Q: An arginine stands out in a loop of this target, a bacterial WYL domain-containing protein. How does the starting antibody Fv meet it?

Target: MLPNTIQLISQAIKEKRCIAVRYHDQRQIRVVEPHAVYTDERGELVMDGYQTRGHSASGRPPPFWRPFRMSKITAVSVLKETFQPRVAEGFSANRLKYRSGLVAIVQDSQPAFAYVYPAQTTEIGPHLPDGLRR

Starting design: VH: QVQLVQSGAEVKKPGASVKVSCKASGYTFLDHWIHWVRQAPGQGLEWMGRILLIIDLTKYAPRLQDRVTMTRDTSTSTVYMELSSLRSEDTAVYYCARGLRVFTKDNTGSDYWGQGTTVTVSS VL: DVVMTQSPLSLPVTLGQPASISCKSSQSLQDDEGINYLNWFQQRPGQSPRRLIYKASNRSSGVPDRFSGSGSGTDFTLKISRVEAEDVGVYYCMQDDKAPFTFGQGTRLEIK

Here is the predicted structure of the unmutated complex.
């Protein structure tokens, strides 16, 4: 995993920019709309991404949702291409998995958050207030 | 070489708070979970929670979540565990341990432990 | 919470003889890739715990090859092929699959 992968993907989430990733041992590029970065119960970092282009080991054609284990991302680039949050395709910021281990999440489909990423901040963190609960 | 050096023994009265420090050295401090584990006299080990240092992310054991706070000071490479509203059953040796490394495929879990800090709670 | 149950809790062993410790979890510790999130720790008298085994069967660096771990799902075993005097202490299994992470009660190994 590259240094600063958390920072790069968190920046892409804040800017709603697509990313190009290499995943696992695969050389092929995947184009992904990163929606959230969070930890699982084991403490491993996961990115919930909507893959729009590229190869899948299962042969499933894009688009689809995939939880990417960040330790298996071998290359990442932030693209100029942007996206809107995939609410119609099932994204919700209210999922329980995002509450206690959240690193970054797209800001859309929610009532006004008390937590906002300033345009000039260099950091993204788990500062979501309890006000994001229903 | 990774070392975790903890603060010294503490004696407290019921209802007080204690704050134990764990100073890390080595290049991997910020990209590891630091776990806190305690051991009451003659008893087994109890996991208290963890903190990820690079982004100040915490997870606490539910039994303790209303009394425990874990913080970090990146300028001194130190994590802190504070336990409030102390009771006699909180008498234990408190350990910090280096946990999962978030930036590598080769995550082996907790593999370095502090020397332990004895906290005694007595009236 | 995942409950970890060790047996025996007390294990007197003659020097040079094998020893075996069982650990059972209340839930499977195996993920969909077959990885078992089960660890074994040794605590010598007066010392901090030391990891012996991770992911059920992998020896940590510097751990003698007389220690081995096996098992999957809910049933796990730590074996010492030939017990040495330095092996005296308490042995704990621990799961790191589901928070809160939990330990077994411990098995006290003693030389008889």
């Amino acid at each position: 995993m590259l240094p600063n992968t958390i920072q790069l993907i968190s920046q892409a989430i804040k800017e709603k920019r697509c990313i190009a990733v290499r995943y696992h041992d695969q050389r092929q590029i995947r184009v992904v709309e990163p929606h959230a970065v969070y930890t699982d119960e084991r403490g491993e970092l996961v990115m919930d991404g909507y893959q729009t282009r590229g190869h899948s080991a299962s042969g499933r054609p894009p688009p689809f949702w995939r939880p990417f284990r960040m330790s298996k991302i071998t290359a990442v680039s932030v693209l100029k291409e942007t996206f809107q949050p995939r609410v119609a395709e099932g994204f919700s910021a209210n999922r329980l998995k995002y509450r206690s281990g959240l690193v970054a999440i797209v800001q859309d489909s929610q009532p006004a958050f008390a937590y906002v990423y300033p345009a000039q901040t260099t950091e993204i963190g788990p500062h979501l207030p309890d006000g994001l609960r229903r | 070489q990774v070392q975790l050096v903890q603060s010294g023994a503490e004696v407290k009265k019921p209802g007080a708070s204690v704050k134990v420090s764990c100073k890390a050295s080595g290049y991997t401090f910020l990209d590891h979970w630091i776990h806190w584990v305690r051991q009451a006299p003659g008893q087994g080990l109890e996991w208290m929670g963890r903190i990820l240092l690079i982004i100040d992310l915490t997870k606490y054991a539910p039994r303790l979540q209303d009394r425990v706070t874990m913080t970090r000071d990146t300028s001194t490479s130190t994590v802190y565990m504070e336990l409030s509203s102390l009771r006699s059953e909180d008498t234990a040796v408190y350990y910090c341990a280096r946990g999962l490394r978030v930036f590598t495929k080769d995550n082996t879990g907790s593999d370095y432990w502090g020397q332990g800090t004895t906290v005694t709670v007595s009236s | 919470d995942v409950v970890m149950t060790q047996s025996p809790l007390s294990l007197p062993v003659t020097l040079g003889q094998p020893a075996s410790i069982s650990c059972k979890s209340s839930q499977s510790l195996q993920d969909d890739e077959g990885i078992n999130y089960l660890n074994w720790f040794q605590q010598r008298p007066g010392q901090s715990p030391r990891r012996l085994i991770y992911k059920a069967s992998n020896r940590s660096s510097g751990v003698p090859d007389r220690f081995s771990g096996s098992g999957s799902g809910t049933d796990f075993t730590l074996k010492i092929s030939r017990v040495e005097a330095e092996d005296v202490g308490v042995y704990y299994c621990m799961q790191d699959d589901k928070a809160p992470f939990t330990f077994g009660q411990g098995t006290r190994l003693e030389i008889k």

A: Light-chain Tyr37, Asp97 and Phe101 gather around that residue, target Arg42. Numbering runs sequentially along each chain. All structures and outcomes here are computational predictions for the interface, not measurements. Each trial edits the best design so far, called the template.

Q: Heavy-chain Val102 rests against target Leu45. How would V102W change the interaction?

A: It is predicted to weaken it greatly, and the variant has no reliable binding pose. Tryptophan is probably too bulky for the space beside Leu45.

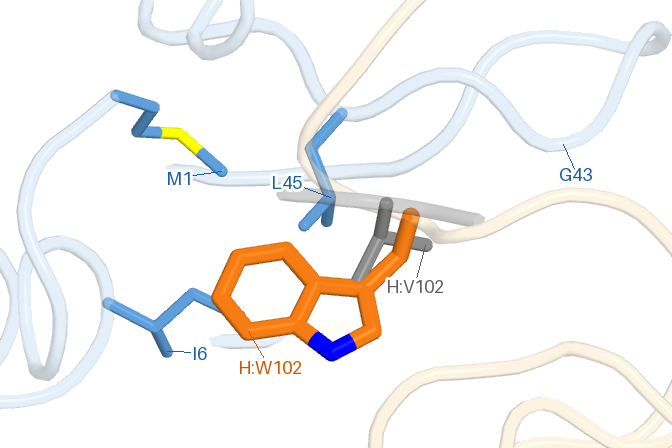
Heavy-chain V102W laid onto the earlier pose near target Ile6 and Leu45, with the old side chain gray, the new orange and target residues blue. Here and below, any dashes link polar atoms that lie close in one sampled model; a bond that most other predictions lack is treated as absent in the text.

Q: Heavy-chain Leu100 touches target Gly43, and light-chain Asp97 forms a salt bridge with target Arg42. How does L100Y/D97E change affinity?

A: Predicted affinity falls sharply, with no dependable pose. The larger ring or the longer acid may fit poorly, but their effects cannot be separated.

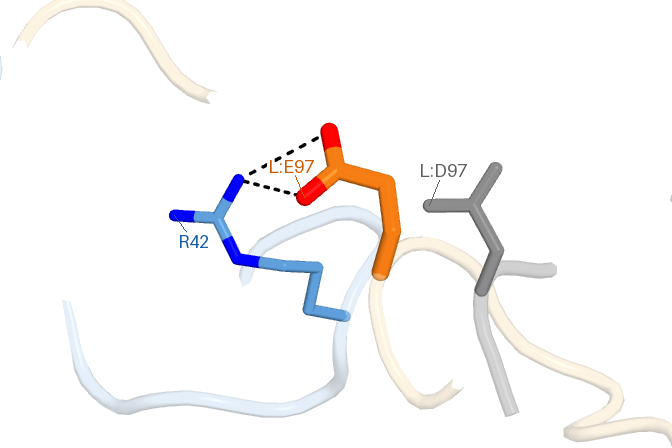
Light-chain D97E beside target Arg42.

Q: Heavy-chain Ile55 and Leu57 lie against target Val103 and Gly101, respectively. Would I55Y/L57I bind less well than the template?

A: No, it is predicted to bind better and becomes the template. Tyr55 reaches target Ile6 as well as Val103, Ile57 stays on Gly101, and light-chain Asp31 gains a salt bridge to target Arg69. The ring may cover more hydrophobic surface, though neither edit earns the credit alone.

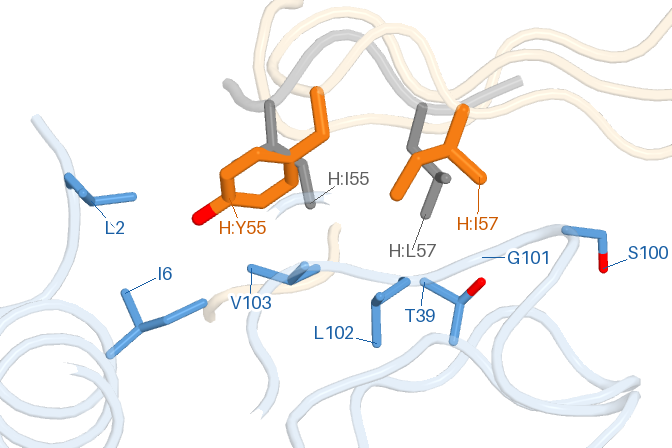
Heavy-chain I55Y/L57I with target Ile6, Gly101 and Val103.

Q: Light-chain Glu33 hydrogen-bonds to target His24 and pairs with target Lys72. Does E33A strengthen or weaken the complex?

A: It greatly weakens the modelled complex. Alanine makes no lasting contact, and heavy-chain Leu100 loses its packing against target Gly43. The likely cost is removing the carboxylate that served both polar partners.

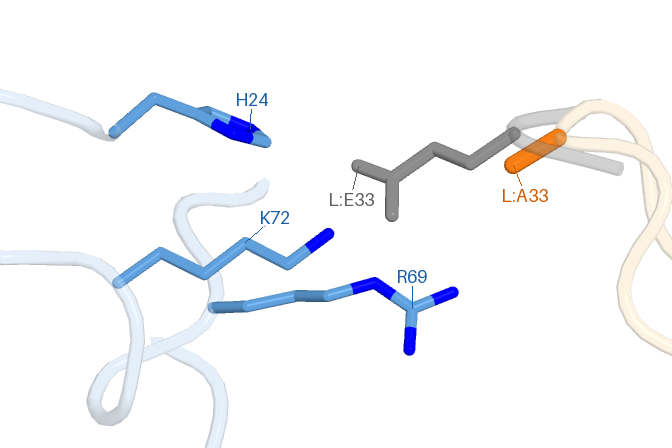
Light-chain E33A with target His24, Arg69 and Lys72.

Q: Heavy-chain Ile57 touches target Gly101, while light-chain Tyr37 lies against target Arg42 and hydrogen-bonds to Arg69. Is I57L/Y37F deleterious to binding?

A: Yes, in the predictions. Both positions keep their packing, but phenylalanine lacks the hydroxyl for the Arg69 bond. That loss, leucine's different branching, or both may be responsible.

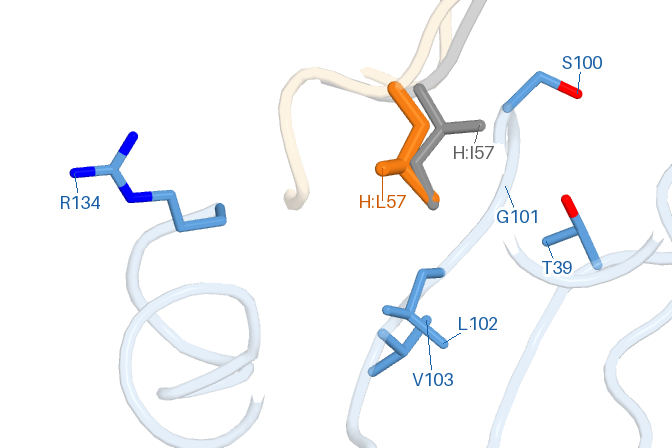
Heavy-chain I57L near target Gly101 and Val103.

Q: How would light-chain D97Y, replacing the aspartate paired with target Arg42, change the interaction?

A: It is expected to weaken it severely, and no trustworthy pose emerges. A bulky, neutral ring cannot form the salt bridge, which suggests that a compact acid matters here.

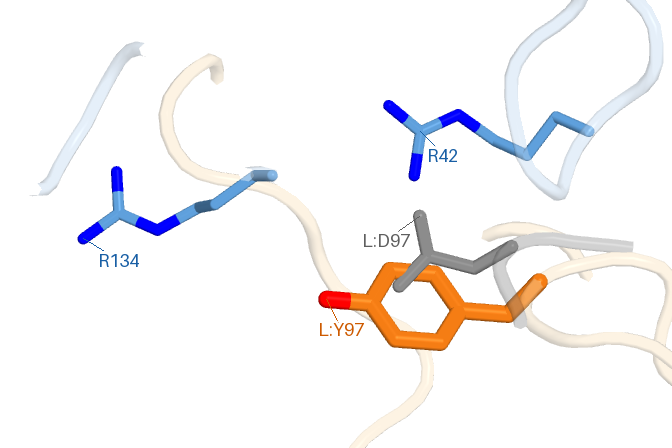
Light-chain D97Y with target Arg42 and Arg134.

Q: Heavy-chain Ser110 has no consistent contact with the target. How does S110L change affinity?

A: It raises predicted affinity, so the edit joins the template. Leucine makes no lasting contact either, and heavy-chain Leu100 loses its packing against target Glu44. The contacts do not explain the gain.

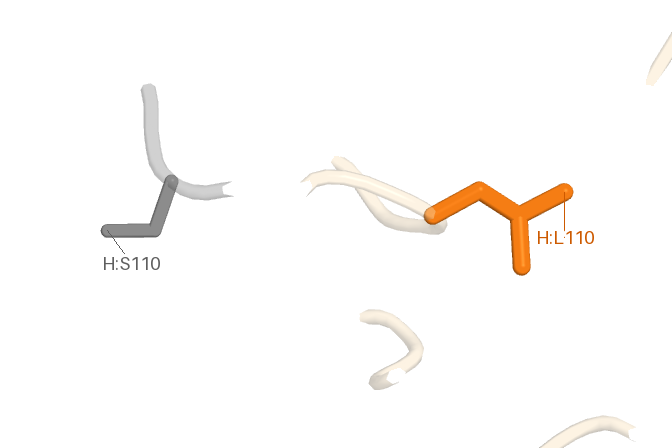
Heavy-chain S110L, with the old binder laid onto the new pose and no target residue close enough to draw.

Q: Heavy-chain Leu100 now only grazes target Arg42, Gly43 and Glu44, and light-chain Phe101 leans on Arg42. Would L100I/F101W bind less well?

A: No, it is predicted to bind about as well, and the template stays. Ile100 settles against Glu44, while Trp101 keeps Arg42 and hydrogen-bonds to the backbone of target Glu41. Both edits preserve side-chain character, which may be why the pair is tolerated.

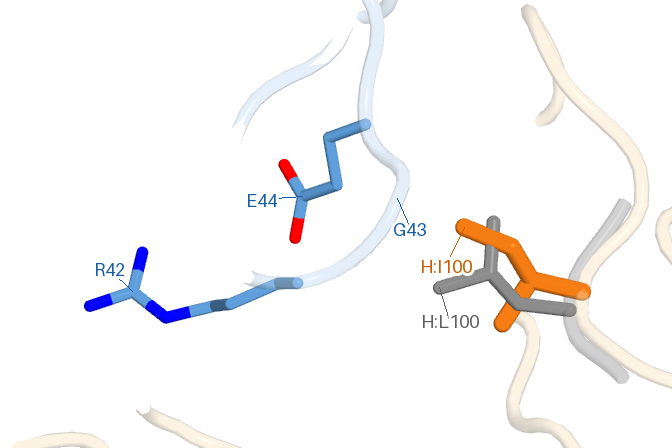
Heavy-chain L100I beside target Arg42, Gly43 and Glu44.

Q: Light-chain Tyr37 also flanks target Arg42. Does Y37W strengthen or weaken the complex?

A: It weakens the predicted complex. Tryptophan still meets Arg42, but heavy-chain Phe103 loses target Leu2. Perhaps the larger ring shifts how the antibody sits.

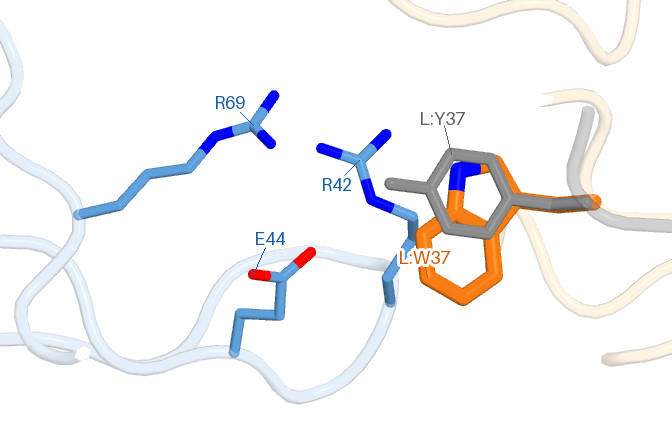
Light-chain Y37W with target Arg42, Glu44 and Arg69.

Q: Heavy-chain Arg50 hydrogen-bonds to the backbone of target Asp40 and Glu41. Heavy-chain Phe103 nestles among target Leu2, Pro3, Ile6 and Leu45. Is R50G/F103W deleterious?

A: Yes, computed binding suffers. Gly50 makes no steady contact, and light-chain Ala99 loses its backbone bond to Glu41. Trp103 keeps Pro3 and Ile6 but trades Leu2 and Leu45 for target Met1. Heavy-chain Tyr55 gains Leu45, and heavy-chain Lys59 bonds to target Thr39 and the Asp40 backbone. These gains apparently fall short, though either edit could be at fault.

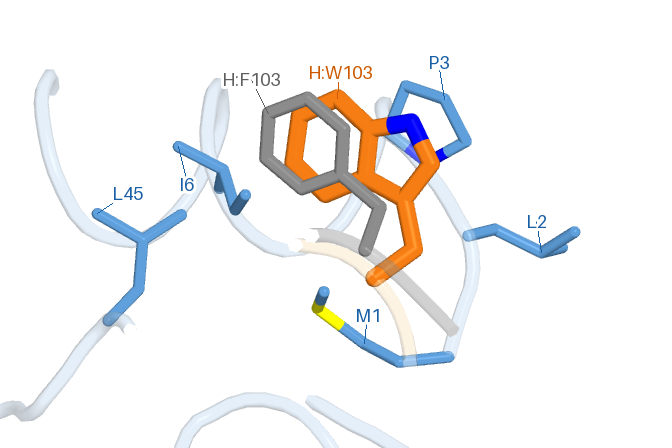
Heavy-chain F103W among target Met1, Leu2, Pro3, Ile6 and Leu45.

Q: Heavy-chain Ile57 sits against target Gly101. What does I57T do to affinity?

A: It lowers predicted affinity steeply, even though threonine keeps that contact and adds a hydrogen bond to the Gly101 backbone. The bond may not repay the cost of losing hydrophobic bulk and taking a hydroxyl out of water.

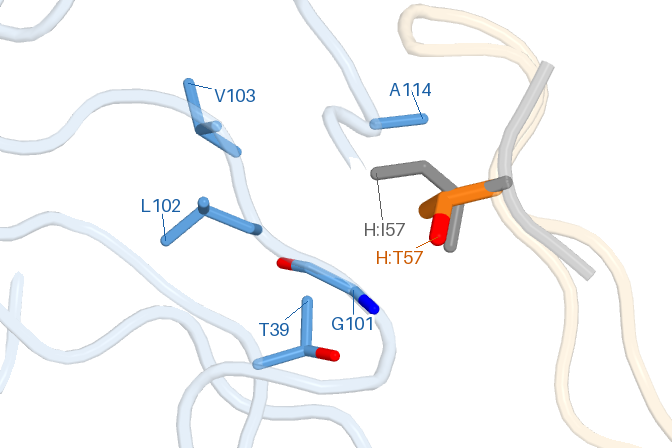
Heavy-chain I57T near target Thr39, Gly101 and Val103.

Q: Heavy-chain Lys59 just brushes target Ser100, as light-chain Asp96 does target Arg42. Would K59L/D96E bind less well?

A: Yes, far less well by prediction, with no reliable pose. Such faint contacts do not account for this, and neither edit can be singled out.

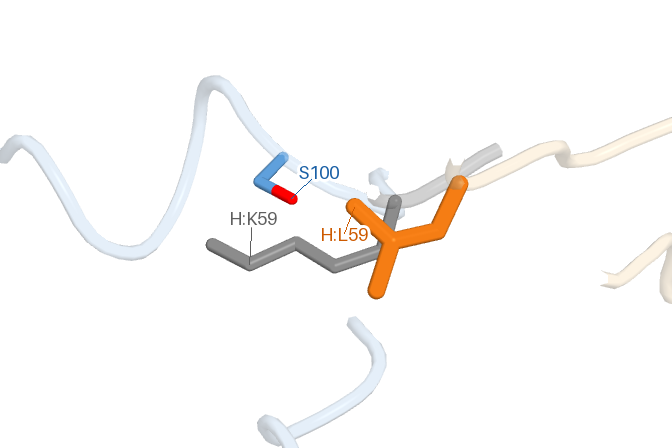
Heavy-chain K59L beside target Ser100.

Q: Heavy-chain Trp33 covers target Thr39 and Gly43 and hydrogen-bonds to the Gly43 backbone. Heavy-chain Leu100 skims target Arg42 through Glu44. Does W33F/L100F strengthen or weaken the complex?

A: The modelled complex is much weaker. Phe33 retains only its Gly43 packing, while Phe100 meets Gly43 and Glu44, and heavy-chain Asn107 gains a hydrogen bond to Glu44. Losing tryptophan's broad ring and NH donor is a plausible cause, but L100F may contribute.

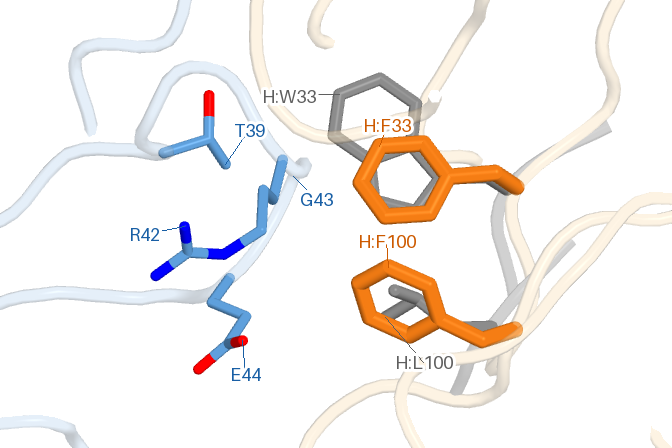
Heavy-chain W33F/L100F with target Thr39, Arg42, Gly43 and Glu44.

Q: Is heavy-chain I57V, which shortens the side chain touching target Gly101, deleterious?

A: Yes, it is predicted to bind less well. Valine still reaches Gly101, and heavy-chain Leu100 gains packing against target Glu44, but heavy-chain Phe103 loses target Leu2. Valine costs less than the similarly sized threonine, suggesting that both size and nonpolar character count here.

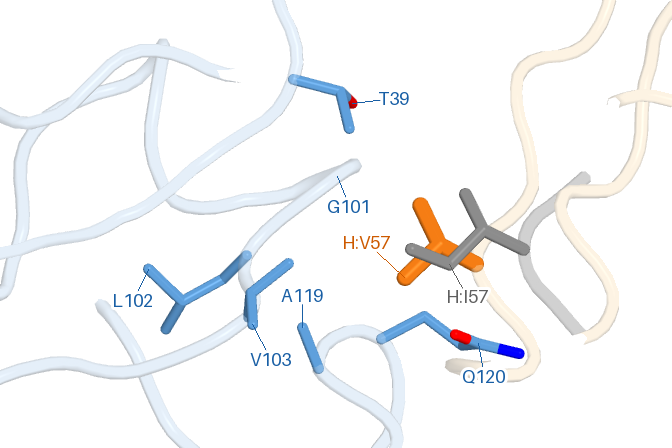
Heavy-chain I57V near target Gly101, Leu102 and Val103.

Q: Light-chain Lys98 lies at the edge of contact with target Glu41. How would K98N change the interaction?

A: It is expected to make little difference, so the template stays. Asparagine is just as marginal to Glu41, which probably leaves little to gain or lose.

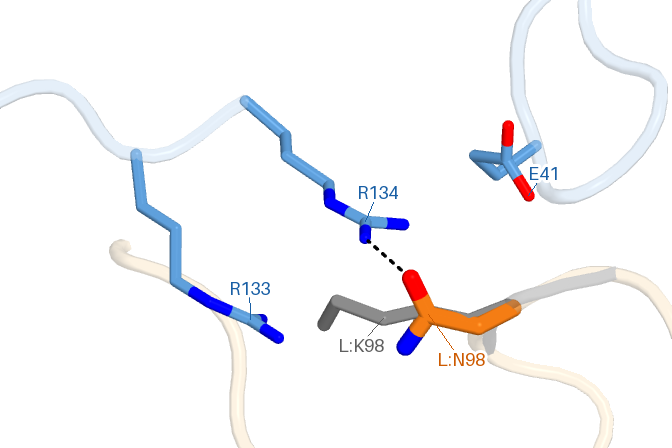
Light-chain K98N with target Glu41, Arg133 and Arg134.

Q: Which design comes out best overall?

A: The one carrying heavy-chain I55Y/L57I/S110L. It is predicted to bind far better than the start, with moderate confidence in its modelled interface.

Its sequence: VH: QVQLVQSGAEVKKPGASVKVSCKASGYTFLDHWIHWVRQAPGQGLEWMGRILLIYDITKYAPRLQDRVTMTRDTSTSTVYMELSSLRSEDTAVYYCARGLRVFTKDNTGLDYWGQGTTVTVSS VL: DVVMTQSPLSLPVTLGQPASISCKSSQSLQDDEGINYLNWFQQRPGQSPRRLIYKASNRSSGVPDRFSGSGSGTDFTLKISRVEAEDVGVYYCMQDDKAPFTFGQGTRLEIK

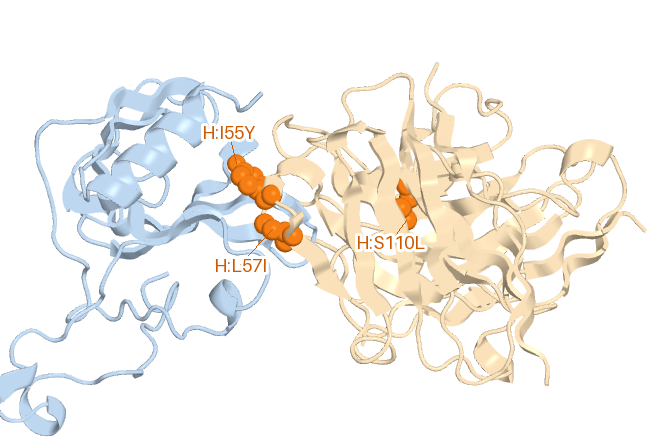
The whole final complex, with the target pale blue, the binder pale orange and side chains that differ from the start as orange spheres.

Q: What does this target want from a binder?

A: Around target Arg42, the predictions favor a short acid at light-chain 97, with tyrosine at light-chain 37 and an aromatic ring at light-chain 101. Light-chain Glu33 supplies the acid for target Lys72. Heavy-chain Trp33 and Arg50 donate hydrogen bonds to the target backbone on either side of Arg42, though the evidence for keeping them comes from paired edits.

The target's nonpolar surface appears to want closely fitted heavy-chain residues: compact Val102 on Leu45, aromatic Phe103 and Tyr55 around Ile6, and Ile57 on Gly101. Heavy-chain Leu110 is favored too, without a clear structural reason.

The predictions argue against tryptophan at heavy-chain 102 or light-chain 37, smaller or polar replacements at heavy-chain 57, and removing the acid at light-chain 33 or 97. They favor side chains of suitable size and polarity over simply adding hydrogen bonds.